Designing a nanobody against an Acidianus HTH domain protein

This site on an HTH domain-containing protein from Acidianus mixes nonpolar side chains with acidic and basic ones. A binder has to cover the greasy surface while finding partners, or leaving water, for the charges beside it. Nothing here is measured in a lab: both the structures and the effect of each mutation are computed.

The target sequence is: MRSVEKKVKFPDGREVDVFTIFKFVYGLSDSELEILKLLISTKGKLSAEDIASSLNISRNTVTKPINLLLSKGLVLRDKEKGKANGRPRLIYFATPDIYSKMLTDLQSIVNDSLKEISKIRKNT

The starting nanobody is: QVQLQESGGGLVQAGGSLRLSCAASGSITDSDPAGWYRQAPGKQREFVAISQYDQKFYAGSVKGRFTISRDNAKNTVYLQMNSLEPEDTAVYYCNVLIDDRFYWGQGTQVTVSA

This is the structural model for those sequences.
Amino acid sequence: MRSVEKKVKFPDGREVDVFTIFKFVYGLSDSELEILKLLISTKGKLSAEDIASSLNISRNTVTKPINLLLSKGLVLRDKEKGKANGRPRLIYFATPDIYSKMLTDLQSIVNDSLKEISKIRKNT
Amino acid sequence: QVQLQESGGGLVQAGGSLRLSCAASGSITDSDPAGWYRQAPGKQREFVAISQYDQKFYAGSVKGRFTISRDNAKNTVYLQMNSLEPEDTAVYYCNVLIDDRFYWGQGTQVTVSA
């Protein structure tokens, strides 16, 4: 079942997927955003292979985007027990309460932006 | 069921330091995400920090001043808060995600006076 798209209306009348705003906030590529959206929509944990299969891209192209998302605290990892050769594979999931993190980060950027614009206005 | 109890809050002057502790009644491991959130009166709960394995992430407003850490032998999560500012005044809550369930503490008050 397709999820309902959530859009934000910009002053020029464009309607933009709300997650595209967070592409800017976090400096994400399109592929990184798509992985993040997949993990947010998934209630379970996915391996790199699962992510690649779900997005119909190669396993090799998901490693860098996953690592970026990890480095920004948007995605976390765990070890899946009992896989072949005794080596646990890594599984990934969206940071718990990810929406709280997203709201906090966006509010901080808006507040800082308003302060800076106010300084510029006062000096003109 | 796991119970979390925060401690270490109090009144401190701006520029001061506090160390918060969060004791868990059950076992926590490095794979269990553990975090801190805070809520000022009339505001929504705000992310502060989260830790899993060797990774630690912070809200921009506290990065460089706050440090999350954990001692799994004591089932305890810590938040070291340095260079405190009046804007840091809030009730601080810890949480841990164990087996896809969130557990929250009752909170500890931190008040930073000018």

Numbering runs sequentially along each chain, not by an antibody scheme. Residues belong to the binder unless called the target's.

At the start, Pro33 in CDR1 rests on the target's Leu76, Phe93 and Pro96, and CDR3 adds Leu97 and Phe102 to that patch. In CDR2, Gln52 hydrogen-bonds to the backbone of the target's Arg77. The framework contributes too, with Arg45 forming a salt bridge to the target's Asp97.

If Ile50→Trp, Tyr53→Lys and Phe57→Gln are tested together, the design should come out far behind the running best, still the starting nanobody. Originally, Ile50 grazes the target's Leu76, Tyr53 lies on its Arg77, and Phe57 covers its Ser71, Lys72 and Gly73. The variant has no reliable placement, and the blame cannot be divided among these CDR2 mutations.

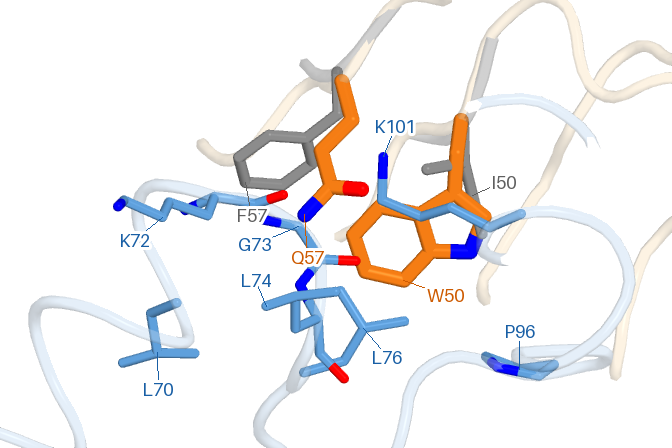
Phe57→Gln and Ile50→Trp are overlaid on the earlier pose near the target's Lys72 and Leu76, with old side chains gray, new ones orange and target residues blue. Only one of the repeated predictions is pictured each time, with dashes for its possible hydrogen bonds; the text counts only contacts that most of the models share.

Ile50→Thr alone is a large predicted loss for binding. Isoleucine only brushes the target's Leu76, Thr95 and Pro96, yet with threonine no convincing complex forms. Such light contacts hardly explain the drop, though a smaller, polar side chain may suit this mostly nonpolar spot poorly.

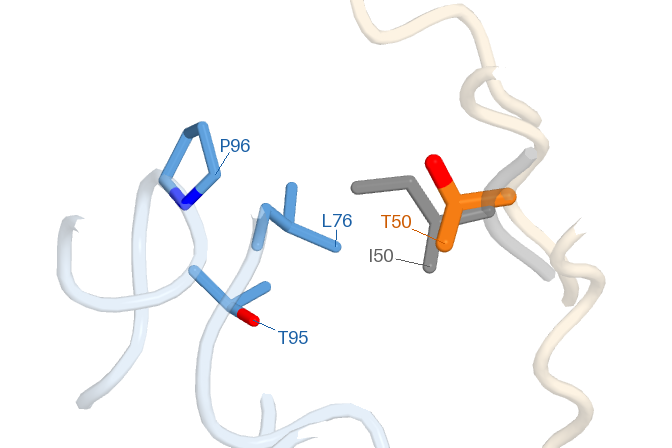
Ile50→Thr is overlaid on the earlier pose beside the target's Leu76, Thr95 and Pro96.

Engineered into the running best, the Phe102→Gln mutation is predicted to tighten binding. The CDR3 ring sits against the target's Pro96, whereas glutamine only skims it. Reduced contact does not explain a gain, although a polar side chain may be more comfortable near the target's Asp97. Gln102 is carried forward.

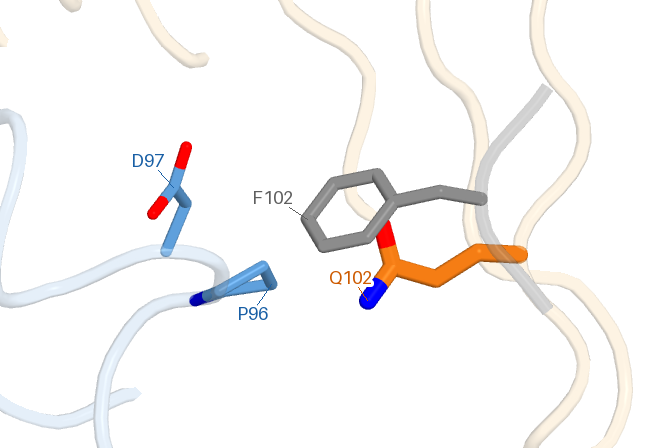
Phe102→Gln is shown with the target's Pro96 and Asp97.

The predicted verdict for Ser31→Asp in CDR1 is a setback. Serine lightly touches the target's Asp78. Aspartate gains a salt bridge to the target's Lys81 but puts negative charge next to that same Asp78, and in this setting repulsion may outweigh attraction.

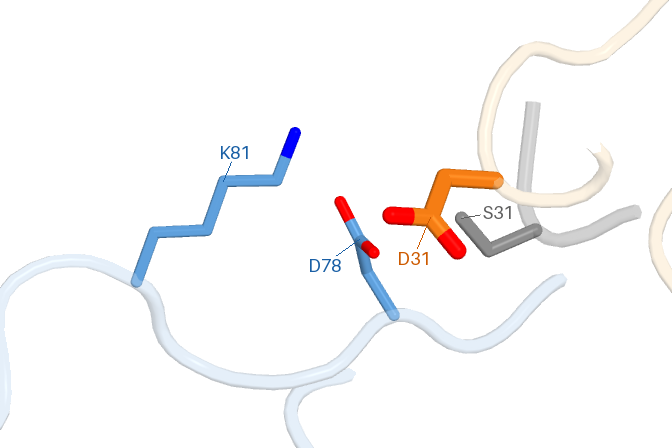
Ser31→Asp is shown with the target's Asp78 and Lys81.

As a result of Thr29→Ser, Ile98→Thr and Asp100→Gly, predicted affinity falls sharply. Of the original residues, only Asp100 in CDR3 has a steady contact, a salt bridge to the target's Lys45. The variant cannot be placed with confidence. The other two residues might support loop shape, but nothing isolates the cause.

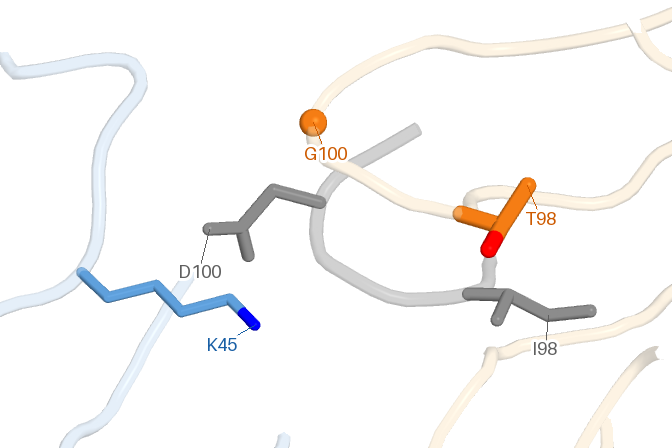
Asp100→Gly and Ile98→Thr are shown with the target's Lys45.

Carrying Gln52→Asn, Gln55→Leu and Asp100→Gly, the binder is predicted to be badly impaired. The mutations affect Gln52's hold on the target's Leu76 and Arg77, Gln55's faint contact with its Leu70 and Ser71, and the bridge to its Lys45. No dependable pose emerges to show which matters.

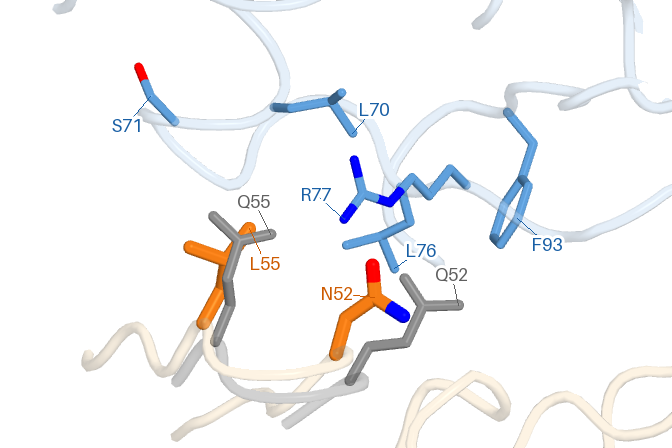
Gln52→Asn and Gln55→Leu are shown with the target's Leu70, Ser71, Leu76 and Arg77.

If Asn95→Met, Leu97→Val and Asp100→Gly are tested in CDR3, the design should finish about level with the running best. Glycine gives up the bridge to the target's Lys45. Meanwhile Met95 and Val97 both settle on the target's Pro96, which Leu97 only grazes, and Trp104 reaches its Asp97. The added packing may offset the lost bridge. These mutations are not kept.

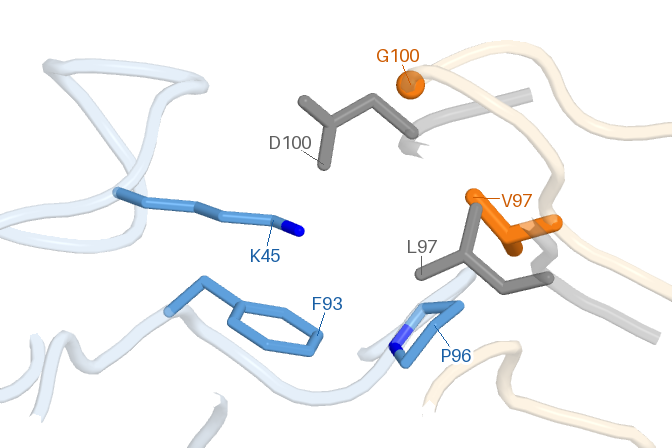
Leu97→Val and Asp100→Gly are shown with the target's Lys45, Phe93 and Pro96.

Combining Ser31→Asp, Leu97→Val and Asp100→Gly is a large predicted gain for binding. Val97 now presses on the target's Phe93, and Gly100 replaces the salt bridge with backbone hydrogen bonds to its Lys45 and Asp78. Asp31 lightly touches the target's Arg77 through Lys79. Elsewhere, Pro33 gains contact with the target's Asp78 and Tyr37 with its Pro96, while some other contacts lapse and Asp32 comes close to the like-charged Asp78.

Smaller CDR3 side chains may let the binder reseat itself, which could explain why Asp31 hurts alone but is accommodated here. The credit belongs to the combination, and all three are carried forward.

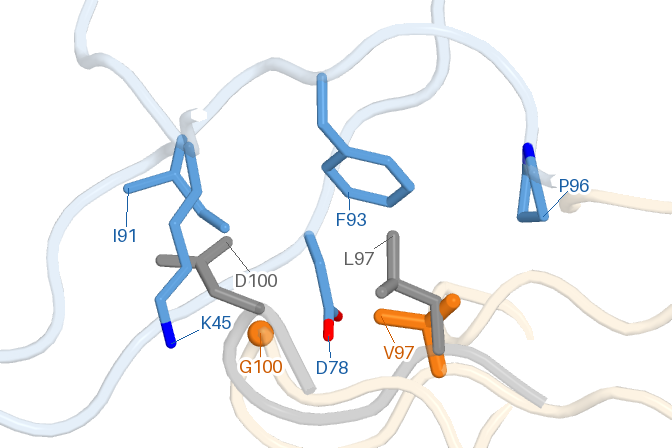
Asp100→Gly and Leu97→Val are shown near the target's Lys45, Asp78 and Phe93, with the old binder overlaid on the new pose.

Introduced together, Asp31→Ser, Gly100→Asp and Gln102→Tyr are expected to loosen binding. Asp100 recovers its bridge to the target's Lys45, and Tyr102 adds a hydrogen bond to the backbone of its Asp97. However, Gly100's backbone bonds disappear, as do the new Pro33 and Tyr37 contacts, suggesting a slide back toward the earlier seating.

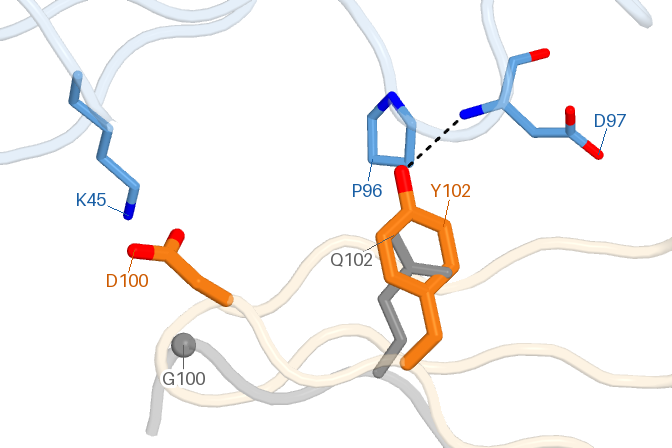
Gly100→Asp and Gln102→Tyr are shown near the target's Lys45, Pro96 and Asp97, with the old binder overlaid on the new pose.

For Gln52→Thr, Phe57→Glu and Gly100→Asp, the prediction is a major setback. Gln52's bond to the target's Arg77, Phe57's cover over its Ser71 through Gly73, and Gly100's backbone bonds are all at stake. No credible pose remains, and any of the three could be responsible.

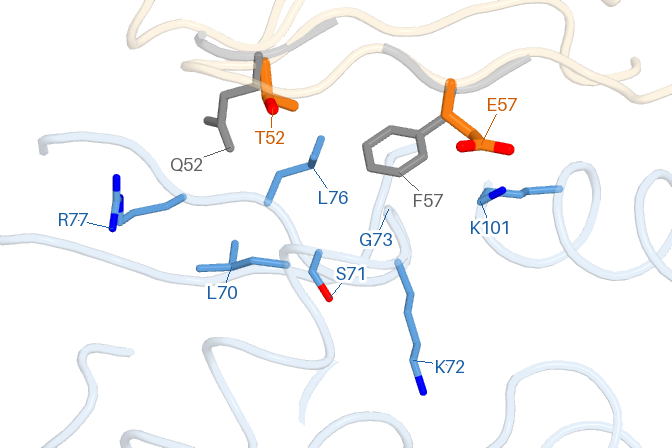
Gln52→Thr and Phe57→Glu are overlaid on the earlier pose near the target's Ser71, Lys72, Gly73 and Arg77.

With Gln55→Leu, predicted affinity holds. Glutamine brushes the target's Leu70 and Ser71, and leucine brushes only the former. Although Tyr53 picks up contacts with the target's Arg77, position 55 seems too peripheral for extra hydrophobicity to pay. Gln55 stays.

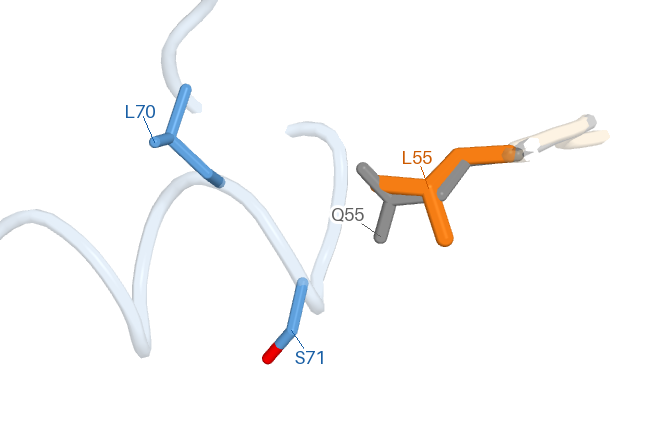
Gln55→Leu is shown with the target's Leu70 and Ser71.

Carrying Gln52→Asn alone, the binder is improved in predicted binding. The shorter amide keeps the hydrogen bond to the backbone of the target's Arg77 and now leans on its Leu76, while Tyr53 takes over packing against the arginine. Dropping a methylene may let CDR2 fit this strand more snugly. Asn52, earlier part of a poorly performing combination, joins the running best.

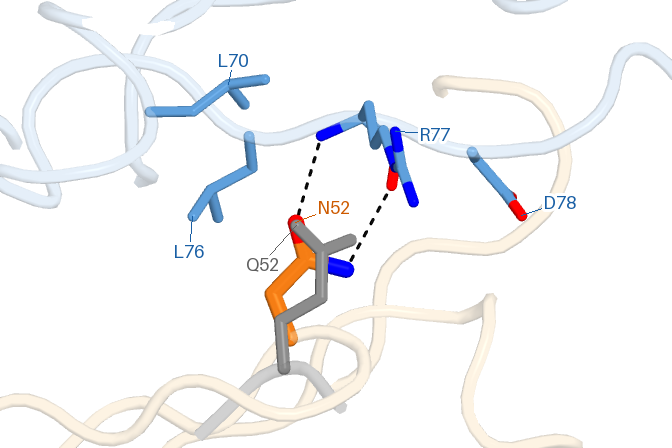
Gln52→Asn is shown with the target's Leu76, Arg77 and Asp78.

If Phe57→Asn is tested, it should fall behind the running best. The ring spans the target's Ser71, Lys72 and Gly73. Asparagine hydrogen-bonds to the backbone of that serine and glycine but packs only against the glycine. Broad coverage seems worth more here than polar bonds that water could also supply.

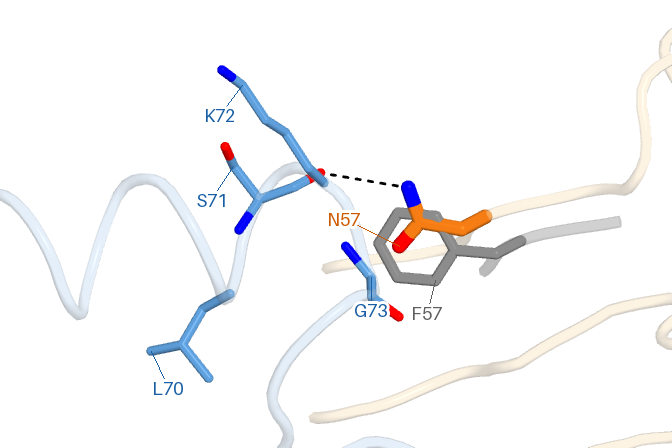
Phe57→Asn is shown with the target's Ser71, Lys72 and Gly73.

Together, Pro33→Phe, Tyr53→Phe and Gln102→Glu are a heavy predicted loss. Beforehand, Pro33 nestles against the target's Leu76, Asp78 and Phe93, Tyr53 against its Arg77, and Gln102 against its Pro96. Afterward the pose is uncertain. Crowding at 33, a missing hydroxyl at 53 and added charge at 102 are all possible causes.

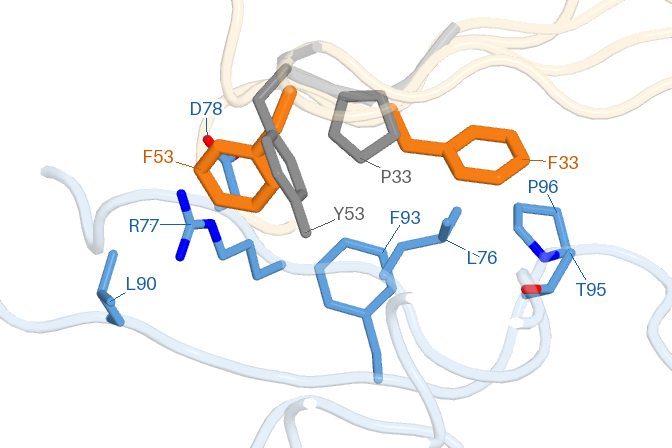
Pro33→Phe and Tyr53→Phe are overlaid on the earlier pose near the target's Leu76, Arg77 and Phe93.

Engineered into the running best, Asp31→Ser, Tyr53→Arg and Val97→Leu are predicted to weaken binding greatly. Asp31 by now forms a salt bridge with the target's Lys79, which serine cannot keep. Arg53 trades packing on the target's Arg77 for a bridge to its Asp78, and Leu97 touches both its Phe93 and Pro96. Pro33 and Tyr37 again lose their acquired contacts, so the favorable seating appears to be undone.

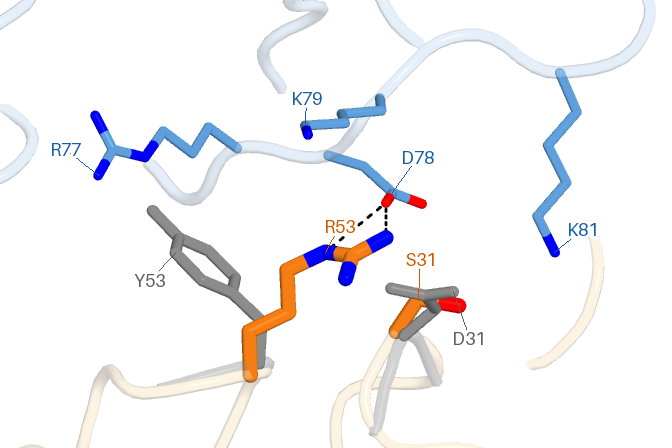
Tyr53→Arg and Asp31→Ser are shown near the target's Arg77, Asp78 and Lys79, with the old binder overlaid on the new pose.

Asp99→Asn in CDR3 is computed to be a neutral change. The salt bridge to the target's Lys45 goes, but the backbone-mediated hydrogen bonds with its Lys45, Asp78 and Lys81 survive. This suggests that the loop's placement matters more than its charge. Asp99 stays.

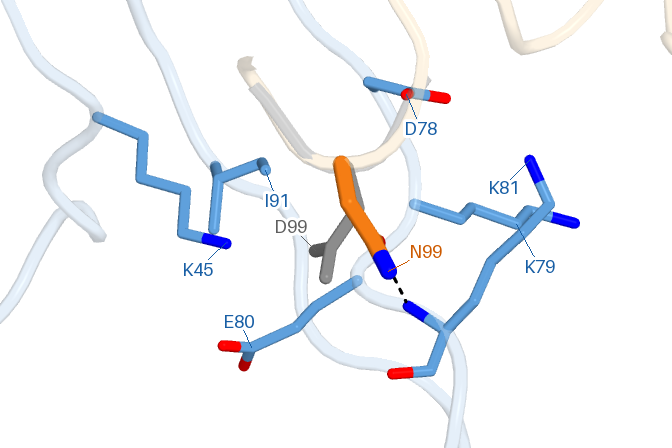
Asp99→Asn is shown with the target's Lys45, Asp78 and Lys81.

As a result of Pro33→Glu, predicted affinity drops steeply. Proline fits against the target's Leu76, Asp78 and Phe93, while the glutamate variant finds no trustworthy pose. A charge placed on nonpolar surface beside another acid is probably costly, and CDR1 may also miss proline's rigidity.

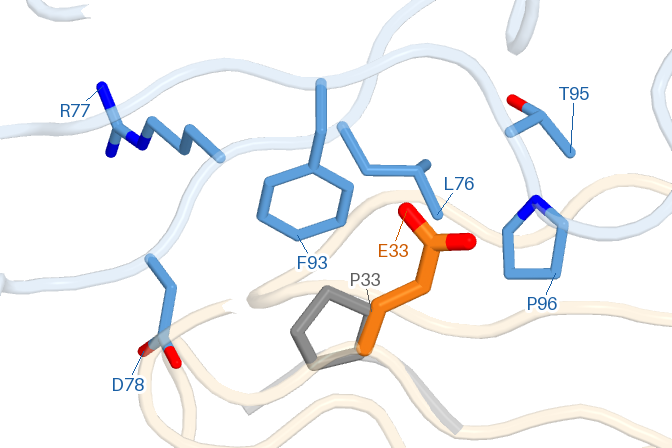
Pro33→Glu is overlaid on the earlier pose near the target's Leu76, Asp78 and Phe93.

Carrying Gln55→Leu, now alongside Asn52, the binder is essentially unchanged in predicted binding. Either side chain only skims the target's Leu70 and Ser71, again suggesting an edge position. Gln55 stays.

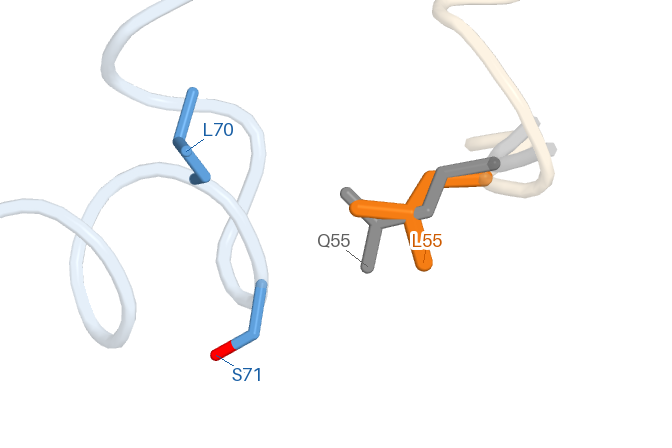
Gln55→Leu is shown beside the target's Leu70 and Ser71.

The best design overall carries Ser31→Asp, Gln52→Asn, Leu97→Val, Asp100→Gly and Phe102→Gln. It has a confidently modelled interface and is predicted to bind far better than the start.

Its sequence is: QVQLQESGGGLVQAGGSLRLSCAASGSITDDDPAGWYRQAPGKQREFVAISNYDQKFYAGSVKGRFTISRDNAKNTVYLQMNSLEPEDTAVYYCNVVIDGRQYWGQGTQVTVSA

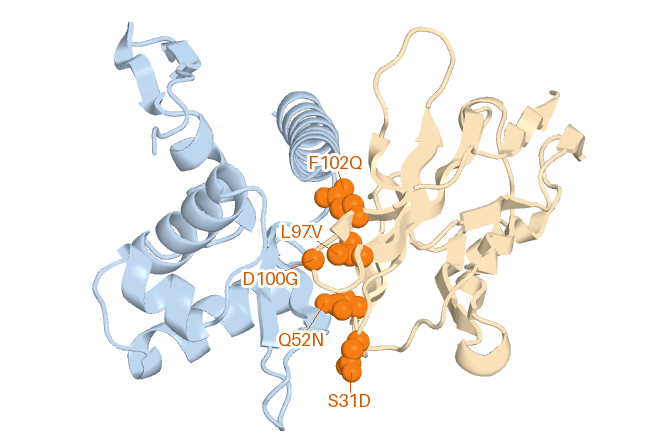
The final complex shows the target in pale blue, the binder in pale orange, and side chains that differ from the start as orange spheres.

The predictions favor compact, nonpolar cover for the target's Leu76 and Phe93, supplied by Pro33, Ile50 and Val97, with Tyr37 and polar Gln102 at its Pro96. They favor a short amide at 52 for the backbone of the target's Arg77, and an aromatic ring at 57 over its Ser71 through Gly73. Tyr53 and the framework's Arg45 and Phe47 also carry contacts, though none is tested alone.

Asp31, which pairs with the target's Lys79, is favored in company with Val97 and Gly100, where CDR3 meets the target's Lys45 and Asp78 through its backbone. Position 55 tolerates leucine and position 99 asparagine. The predictions argue against glutamate at 33, threonine at 50, a small polar residue at 57, and adding a salt bridge without checking neighboring charges and the packing it displaces.